The surface this minibinder covers is a largely hydrophobic patch of helices and adjoining loops on a bacterial PIN domain-containing protein.

Target sequence: MKVLLDTHTFLWWIAEDPLLSTGVRELLSDPQTEGFISLASVWEMAIKVSLGKLRVSAPLEKFVPEQLSLNNFQILSIDFRHISRLPSLPFHHRDLFDRLLVTQCLEENMPILSRDPVFGQYGTRQIW

Starting binder sequence: MERLTLNIGGKKVKLEVEPISDYRLRVTTDEHKYDVIYKDNIIRAYEDGKLKLKIKFKMKKYVKSLYLLIALHQVLEN

Here is the predicted structure of the unmutated complex.
């Protein structure tokens, strides 16, 4: 099953954070699960690191590839068709990163592993 | 050249998206001109020629997929 992790879910998995739900933890532990991290989340992390609002154990250009390899996750790239779908989304909130993740879930027919209830408001399949 | 209209809180923002080169994208709105440039492992984003964002980014293969997102992020922060 192909699943998209939001930024928090990815970081909580890596840190073994108890905020990660039991259901998501079990799903990501299953070797048949194909986990994806959006390039939008990589950029969001880059911004937060540069602002001093996120600390990771290595430079981001080393940290991200290492964690993708260790966890067998893949990058979900950004296509113009993901971006071109943004105008058609209802405006439930302003966060561009969340809105882009929604378009990716809808275009790729992929559930999102996220605690944020806003994803359900867009009609995406949300798992927590 | 591509054209995009974003609906932001009921306001429509028209964007004109122009790839200048493999490593430079320009986005123009009614109010501002944004440039996103990648050189020497650094992404730089400009608003009307003024540097607004400078981030080291060594994952070169993903840069072209990020240009429009970076420009859109700058537009939305206005």
């Amino acid at each position: 099953m192909k699943v998209l992790l939001d930024t928090h879910t990815f970081l909580w998995w890596i840190a073994e954070d108890p905020l990660l739900s039991t259901g998501v933890r079990e799903l990501l532990s299953d070797p048949q699960t194909e986990g994806f991290i959006s390039l939008a989340s990589v950029w969001e992390m880059a911004i937060k690191v540069s602002l001093g609002k996120l600390r990771v154990s290595a430079p981001l250009e080393k940290f991200v590839p290492e964690q993708l390899s260790l966890n067998n996750f893949q990058i979900l790239s950004i296509d113009f068709r993901h971006i071109s779908r943004l105008p058609s989304l209802p405006f439930h909130h302003r966060d561009l990163f969340d809105r882009l993740l929604v378009t990716q879930c809808l275009e790729e027919n992929m559930p999102i592993l996220s605690r944020d209830p806003v994803f359900g408001q867009y009609g995406t399949r949300q798992i927590w | 050249m591509e054209r995009l209209t974003l609906n932001i809180g009921g306001k429509k923002v028209k964007l004109e998206v122009e790839p200048i080169s493999d490593y430079r994208l320009r986005v123009t709105t009614d109010e501002h001109k944004y440039d996103v440039i990648y050189k020497d492992n650094i992404i730089r984003a400009y608003e009307d020629g003024k540097l607004k964002l400078k981030i080291k980014f060594k994952m070169k293969k993903y840069v072209k997929s990020l240009y429009l997102l970076i420009a859109l992020h700058q537009v939305l922060e206005n």

The binder lays its helix across the patch, with strands and a loop alongside. All structures and binding outcomes here are computed, and none comes from an assay. Each mutant is built from and compared with the current lead, initially the starting design, and its changes carry forward only if it takes the lead.

Q: How do E2L, T5I and I55M together change affinity for the target?

A: They probably lower it. Beforehand, these strand residues differ in involvement: E2 rests on target F80, T5 grazes target P87, and I55 lies against target W43, A46, I47 and S50. The mutant cannot be placed reliably, so contacts do not reveal which change matters.

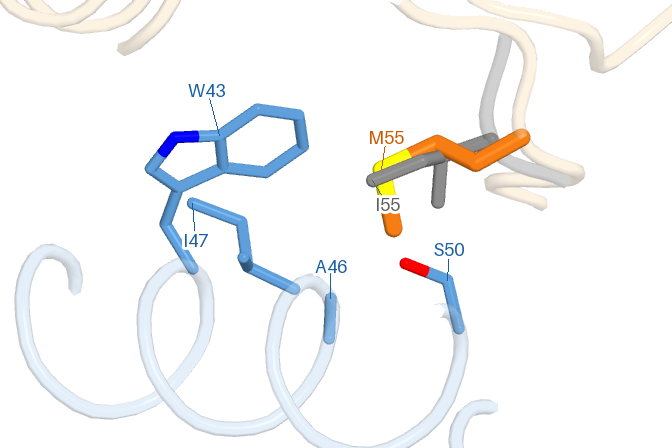
I55M is shown with the old side chain gray, the new one orange, and target W43, A46, I47 and S50 blue. Throughout, dashed lines are the polar contacts of just the one model drawn; the description keeps to bonds found in a majority of the models.

Q: Would L66G help or hurt the interaction?

A: Hurt, and badly, the prediction says. L66 reaches from the binder helix to target L39 and W43, and with glycine no dependable complex emerges. Glycine likely both removes that hydrophobic packing and loosens the helix.

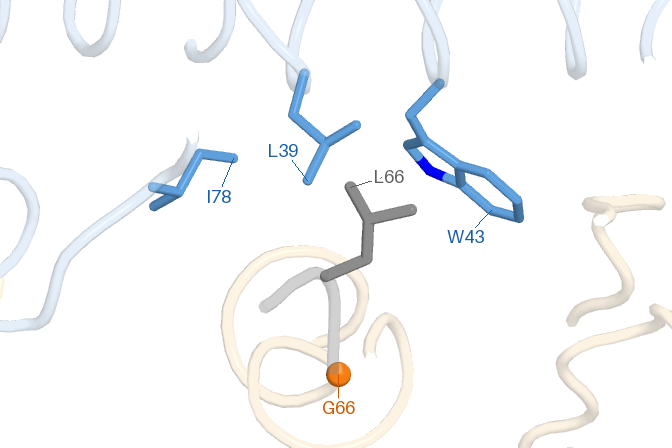
L66G appears beside target L39, W43 and I78.

Q: How would you characterise the effect of V17F on binding?

A: Strongly favourable: predicted binding improves greatly. On the binder's second strand, valine makes no lasting target contact, whereas phenylalanine reaches target F80. Binder L4, L69 and L72 also gain contacts with target P87, F97 and L96, respectively, suggesting that the larger ring fills a gap and settles the interface. This mutant becomes the current lead.

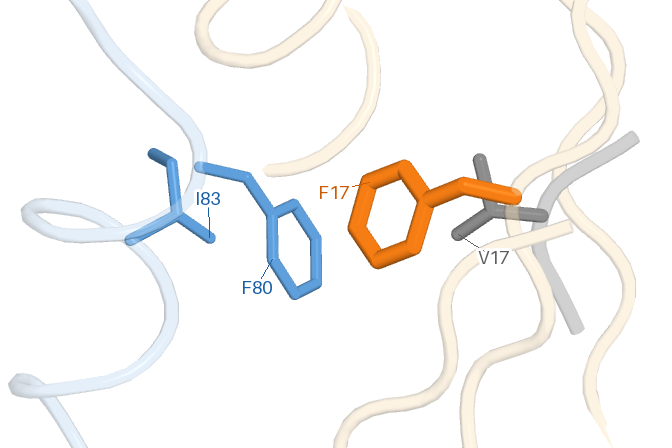
V17F is drawn with target F80 and I83.

Q: What do E2Y, L53R and L76Y do to affinity?

A: They probably raise it. Binder strand position 2 still meets target F80, and helix position 76 still meets target L96, now through aromatic rings. On the sixth strand, R53 keeps leucine's contact with target W43 and adds I47, plausibly using its long aliphatic stem. Other contacts come and go, and no single change can take the credit. All three carry forward.

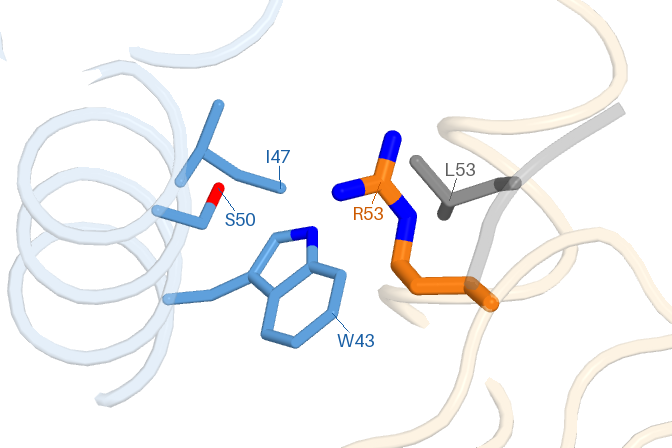
L53R sits near target W43, I47 and S50.

Q: Does L72G help or hurt?

A: It is expected to hurt severely. L72, on the binder helix, bridges target I83 and L96, and the mutant has no convincing bound arrangement. As at binder position 66, glycine presumably leaves a cavity and a floppier helix.

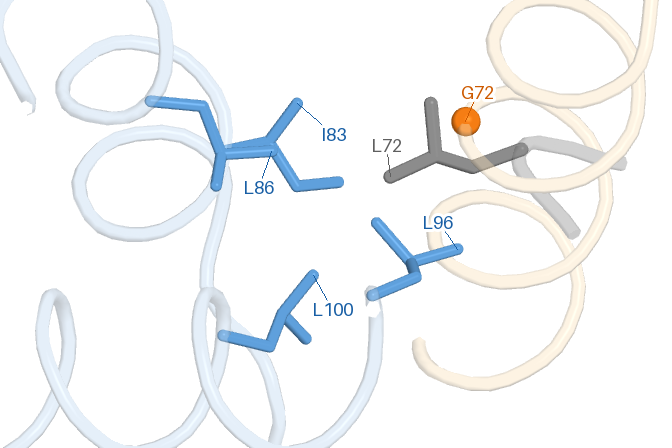
L72G is shown among target I83, L86, L96 and L100.

Q: What is the effect of N7S, S65Y and H73F on binding?

A: Very unfavourable: modelled binding suffers greatly. In the current lead, strand residue N7 touches target H92. On the helix, S65 hydrogen-bonds to the backbone of target I78, while H73 hydrogen-bonds to target W43 and nestles against I47, L96 and F97. Tyrosine may crowd the serine's site, and phenylalanine cannot make histidine's bond, but without a reliable structure the cause stays open.

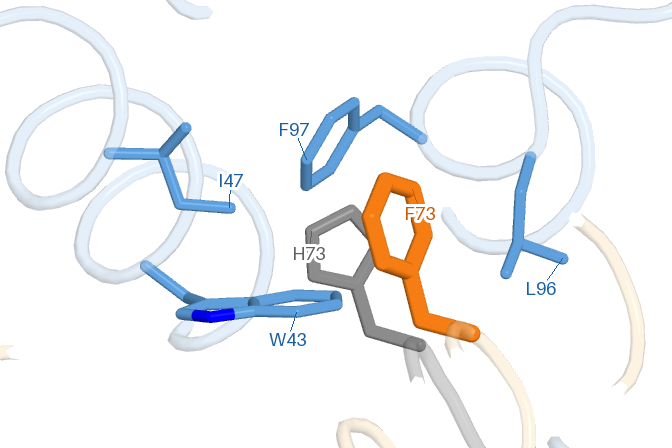
H73F appears with target W43, I47, L96 and F97.

Q: How do Y2R, I70M and L72W change affinity?

A: They probably lower it sharply. Beforehand, binder Y2 meets target F80, and helix residues I70 and L72 cover target W43 and the I83/L96 pair, respectively. Tryptophan may be too bulky for the leucine's space, though the mutant's placement is uncertain and any of the changes could contribute.

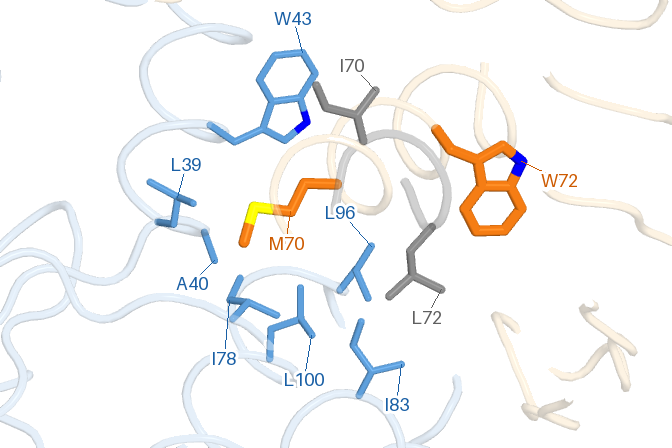
I70M and L72W are drawn with target residues including W43, I83 and L96.

Q: Would H73I help or hurt the interaction?

A: Hurt, by a wide predicted margin, leaving no trustworthy complex. Although H73 faces hydrophobic target residues, hydrophobicity alone seems insufficient here. Branched isoleucine offers neither histidine's flat ring nor its hydrogen bond to target W43.

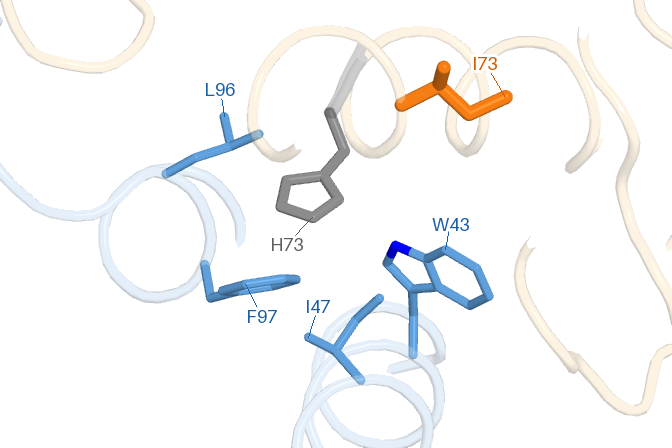
H73I is shown beside target W43, I47, L96 and F97.

Q: How would you characterise L4P, F17Y and I70V together?

A: Neutral: predicted binding is about the same, so the current lead stays. Proline on the first strand gives up leucine's contacts with target I83 and P87, while the conservative replacements Y17 and V70 still reach target F80 and W43, respectively. Gains elsewhere, such as binder L69 against target L100, may offset the losses.

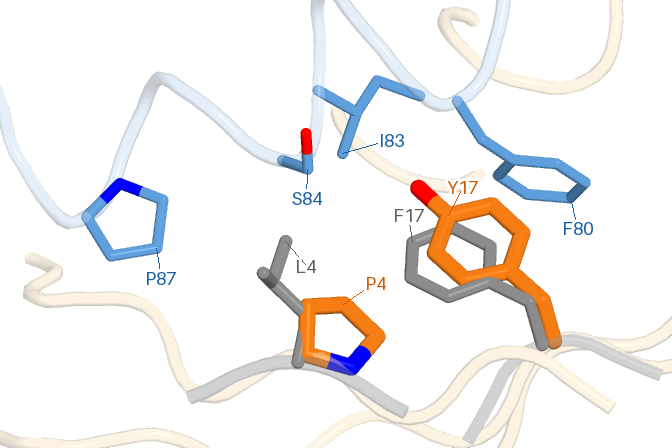
F17Y and L4P appear with target F80, I83, S84 and P87.

Q: What do I55V and L68S do to affinity?

A: They probably raise it. Strand residue V55 keeps isoleucine's contact with target W43 and adds A46. On the helix, L68 touches target D79, F80 and I83, whereas serine retains only I83. Smaller side chains may let the surfaces settle together, as binder L4, I43 and F57 gain contacts, but neither change is tested alone. Both join the current lead.

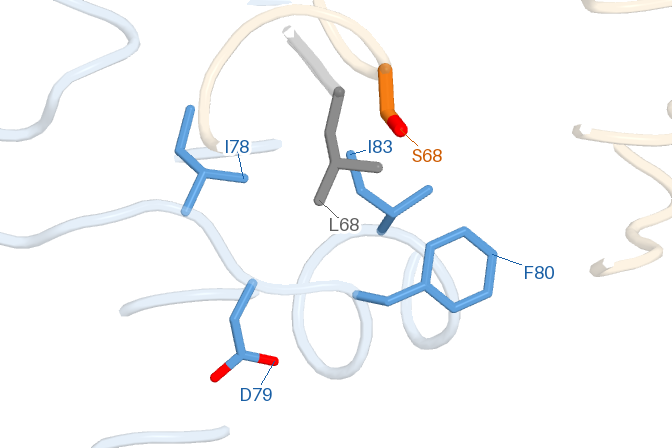
L68S is drawn beside target I78, D79, F80 and I83.

Q: Would I43K and L69Y help or hurt?

A: Hurt heavily, by prediction. Binder I43, on the fifth strand, leans on target W43, and helix residue L69 fills a pocket formed by target A40, I78, L96, F97 and L100. The mutant finds no clear seat, perhaps because lysine brings charge to a nonpolar contact or tyrosine overfills the pocket.

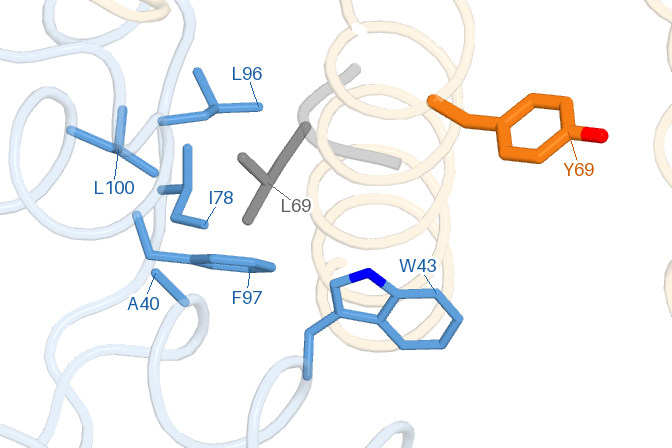
L69Y is shown among target A40, W43, I78, L96, F97 and L100.

Q: What is the effect of M59Q and H73T on binding?

A: Unfavourable: computed binding suffers. Loop residue M59 lies against target V42, L60 and E61, but the more polar glutamine only brushes target P65. On the helix, T73 hydrogen-bonds to target W43 yet lacks histidine's contacts with I47 and F97. Lost packing at either site could explain the decline.

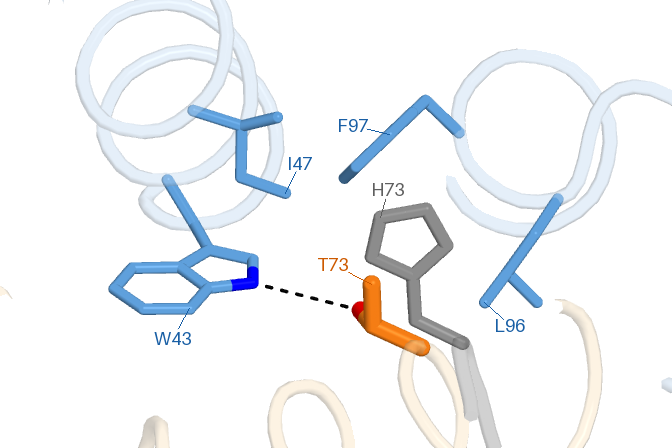
H73T appears beside target W43, I47, L96 and F97.

Q: How do Y2L and F57D change affinity?

A: They probably lower it greatly, and the binder's position becomes uncertain. Two rings disappear: strand residue Y2 from target F80, and loop residue F57 from target V42, W43 and A46. Burying aspartate against that nonpolar surface would likely be costly, though its share is not isolated.

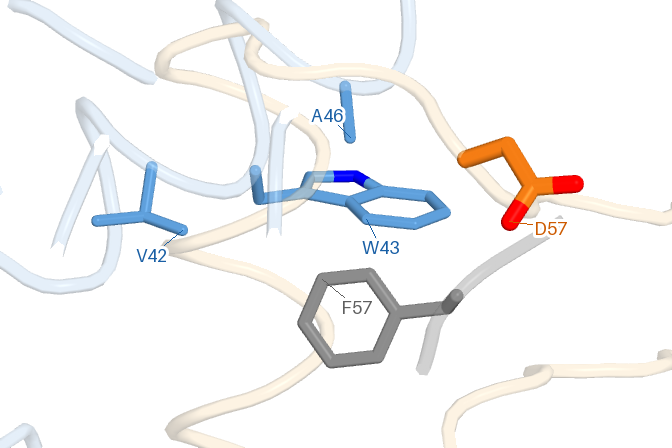
F57D is drawn with target V42, W43 and A46.

Q: Does I70W help or hurt the interaction?

A: It is predicted to hurt a great deal. Helix residue I70 sits against target W43, and tryptophan yields no credible fit. Since valine preserves that contact in an earlier mutant, excess bulk is the likely problem.

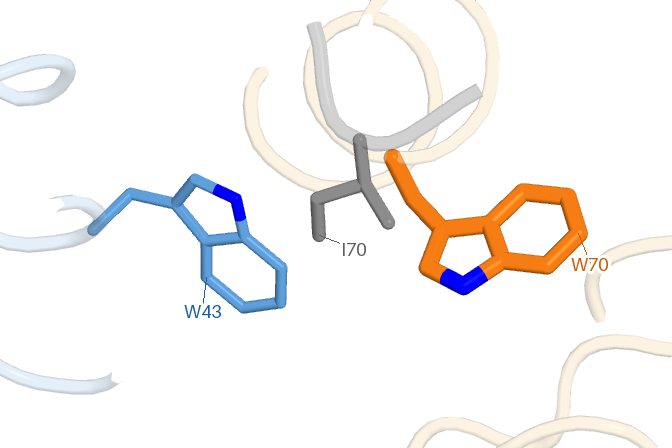
I70W is shown next to target W43.

Q: How would you characterise L69Y paired with N78D?

A: Strongly unfavourable: predicted binding falls steeply, with no well-defined complex. The binder's terminal N78 only skims target R94, whereas L69 occupies the hydrophobic pocket. Two poor mutants sharing L69Y point to the larger, more polar tyrosine, although neither tests it alone.

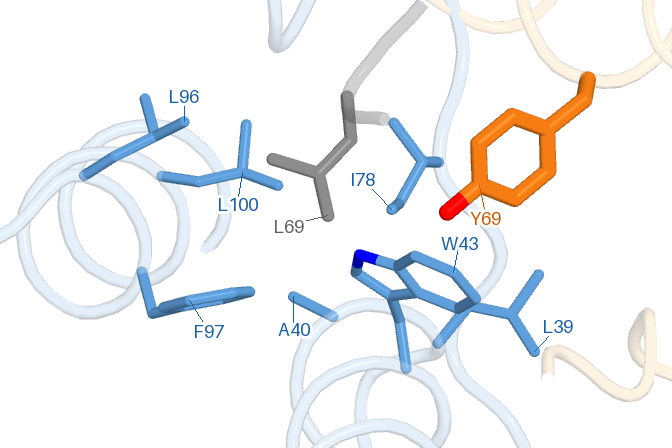
L69Y appears amid target residues including A40, I78, L96, F97 and L100.

Q: What do F17T and S68V do to affinity?

A: They probably reduce it drastically. In the current lead, helix residue S68 contacts target I83, which strand residue F17 now merely grazes. These modest contacts do not explain the loss, and the mutant offers no reliable structure. F17 might support the binder's own packing.

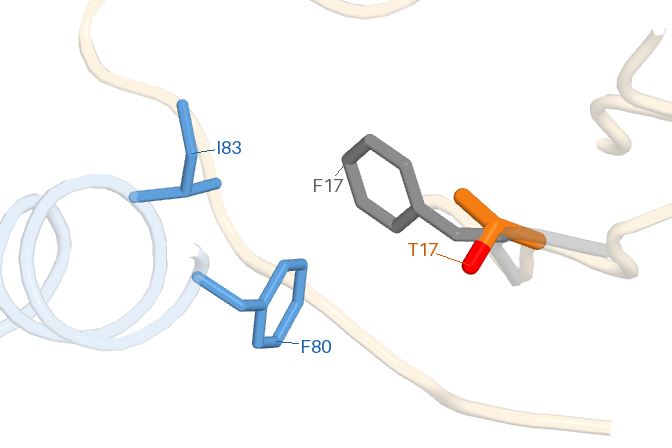
F17T is drawn near target F80 and I83.

Q: Would L6Y, F17M and Y62I help or hurt?

A: Hurt, and severely, in the prediction. Beforehand, strand residue L6 rests on target L86 and P87, F17 lies near target I83, and helix residue Y62 covers target L39 and I75. Reshaping all three may spoil the fit, but with no secure placement their effects cannot be separated.

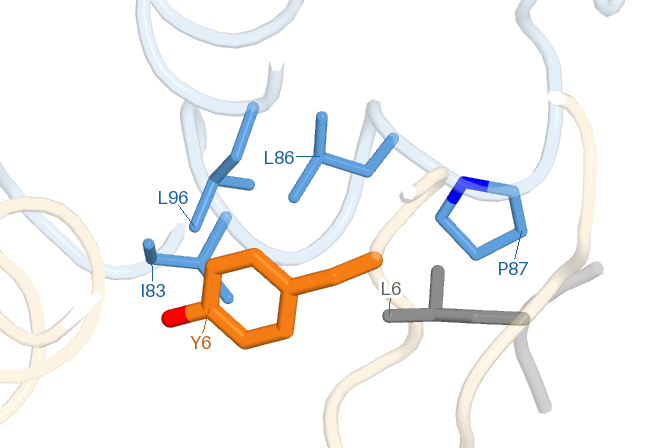
L6Y is shown with target I83, L86, P87 and L96.

The best design carries E2Y, V17F, L53R, I55V, L68S and L76Y. Its interface is confidently modelled, and its predicted binding is far better than that of the start.

Final sequence: MYRLTLNIGGKKVKLEFEPISDYRLRVTTDEHKYDVIYKDNIIRAYEDGKLKRKVKFKMKKYVKSLYSLIALHQVYEN

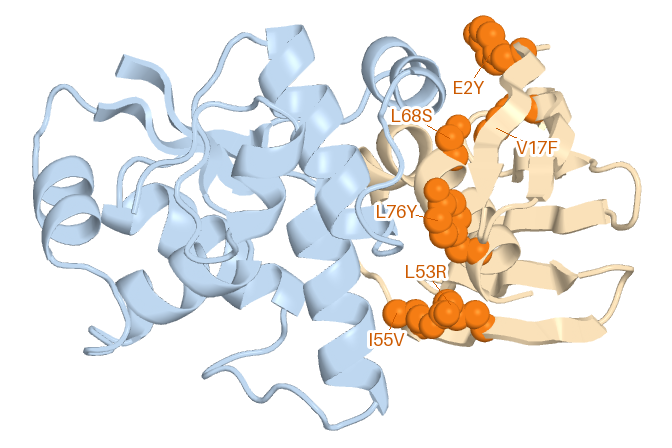
The whole complex shows the target in pale blue and the binder in pale orange, with side chains that differ from the start as orange spheres.

What, then, does this target want? The predictions favour a binder helix with well-fitted aliphatic side chains: L66 and I70 against target W43, L69 in the pocket around target A40 and L100, and L72 across target I83 and L96. They prefer histidine to isoleucine at binder position 73, and the best design keeps a small S65 hydrogen-bonded to target S77.

Around that helix, they favour an aromatic ring at binder position 17, the one improvement traced to a single change. Binder F57, M59 and Y62 supply packing around target L39 and V42, while binder K58 forms a salt bridge with target E61. The binder's smaller V55 and S68 are favoured as a pair, and Y2, R53 and Y76 as a group. The predictions argue against glycine at binder positions 66 and 72 and tryptophan at 70. Less certainly, because other changes accompany them, they also discourage tyrosine at 69 and charged side chains at binder positions 43 and 57.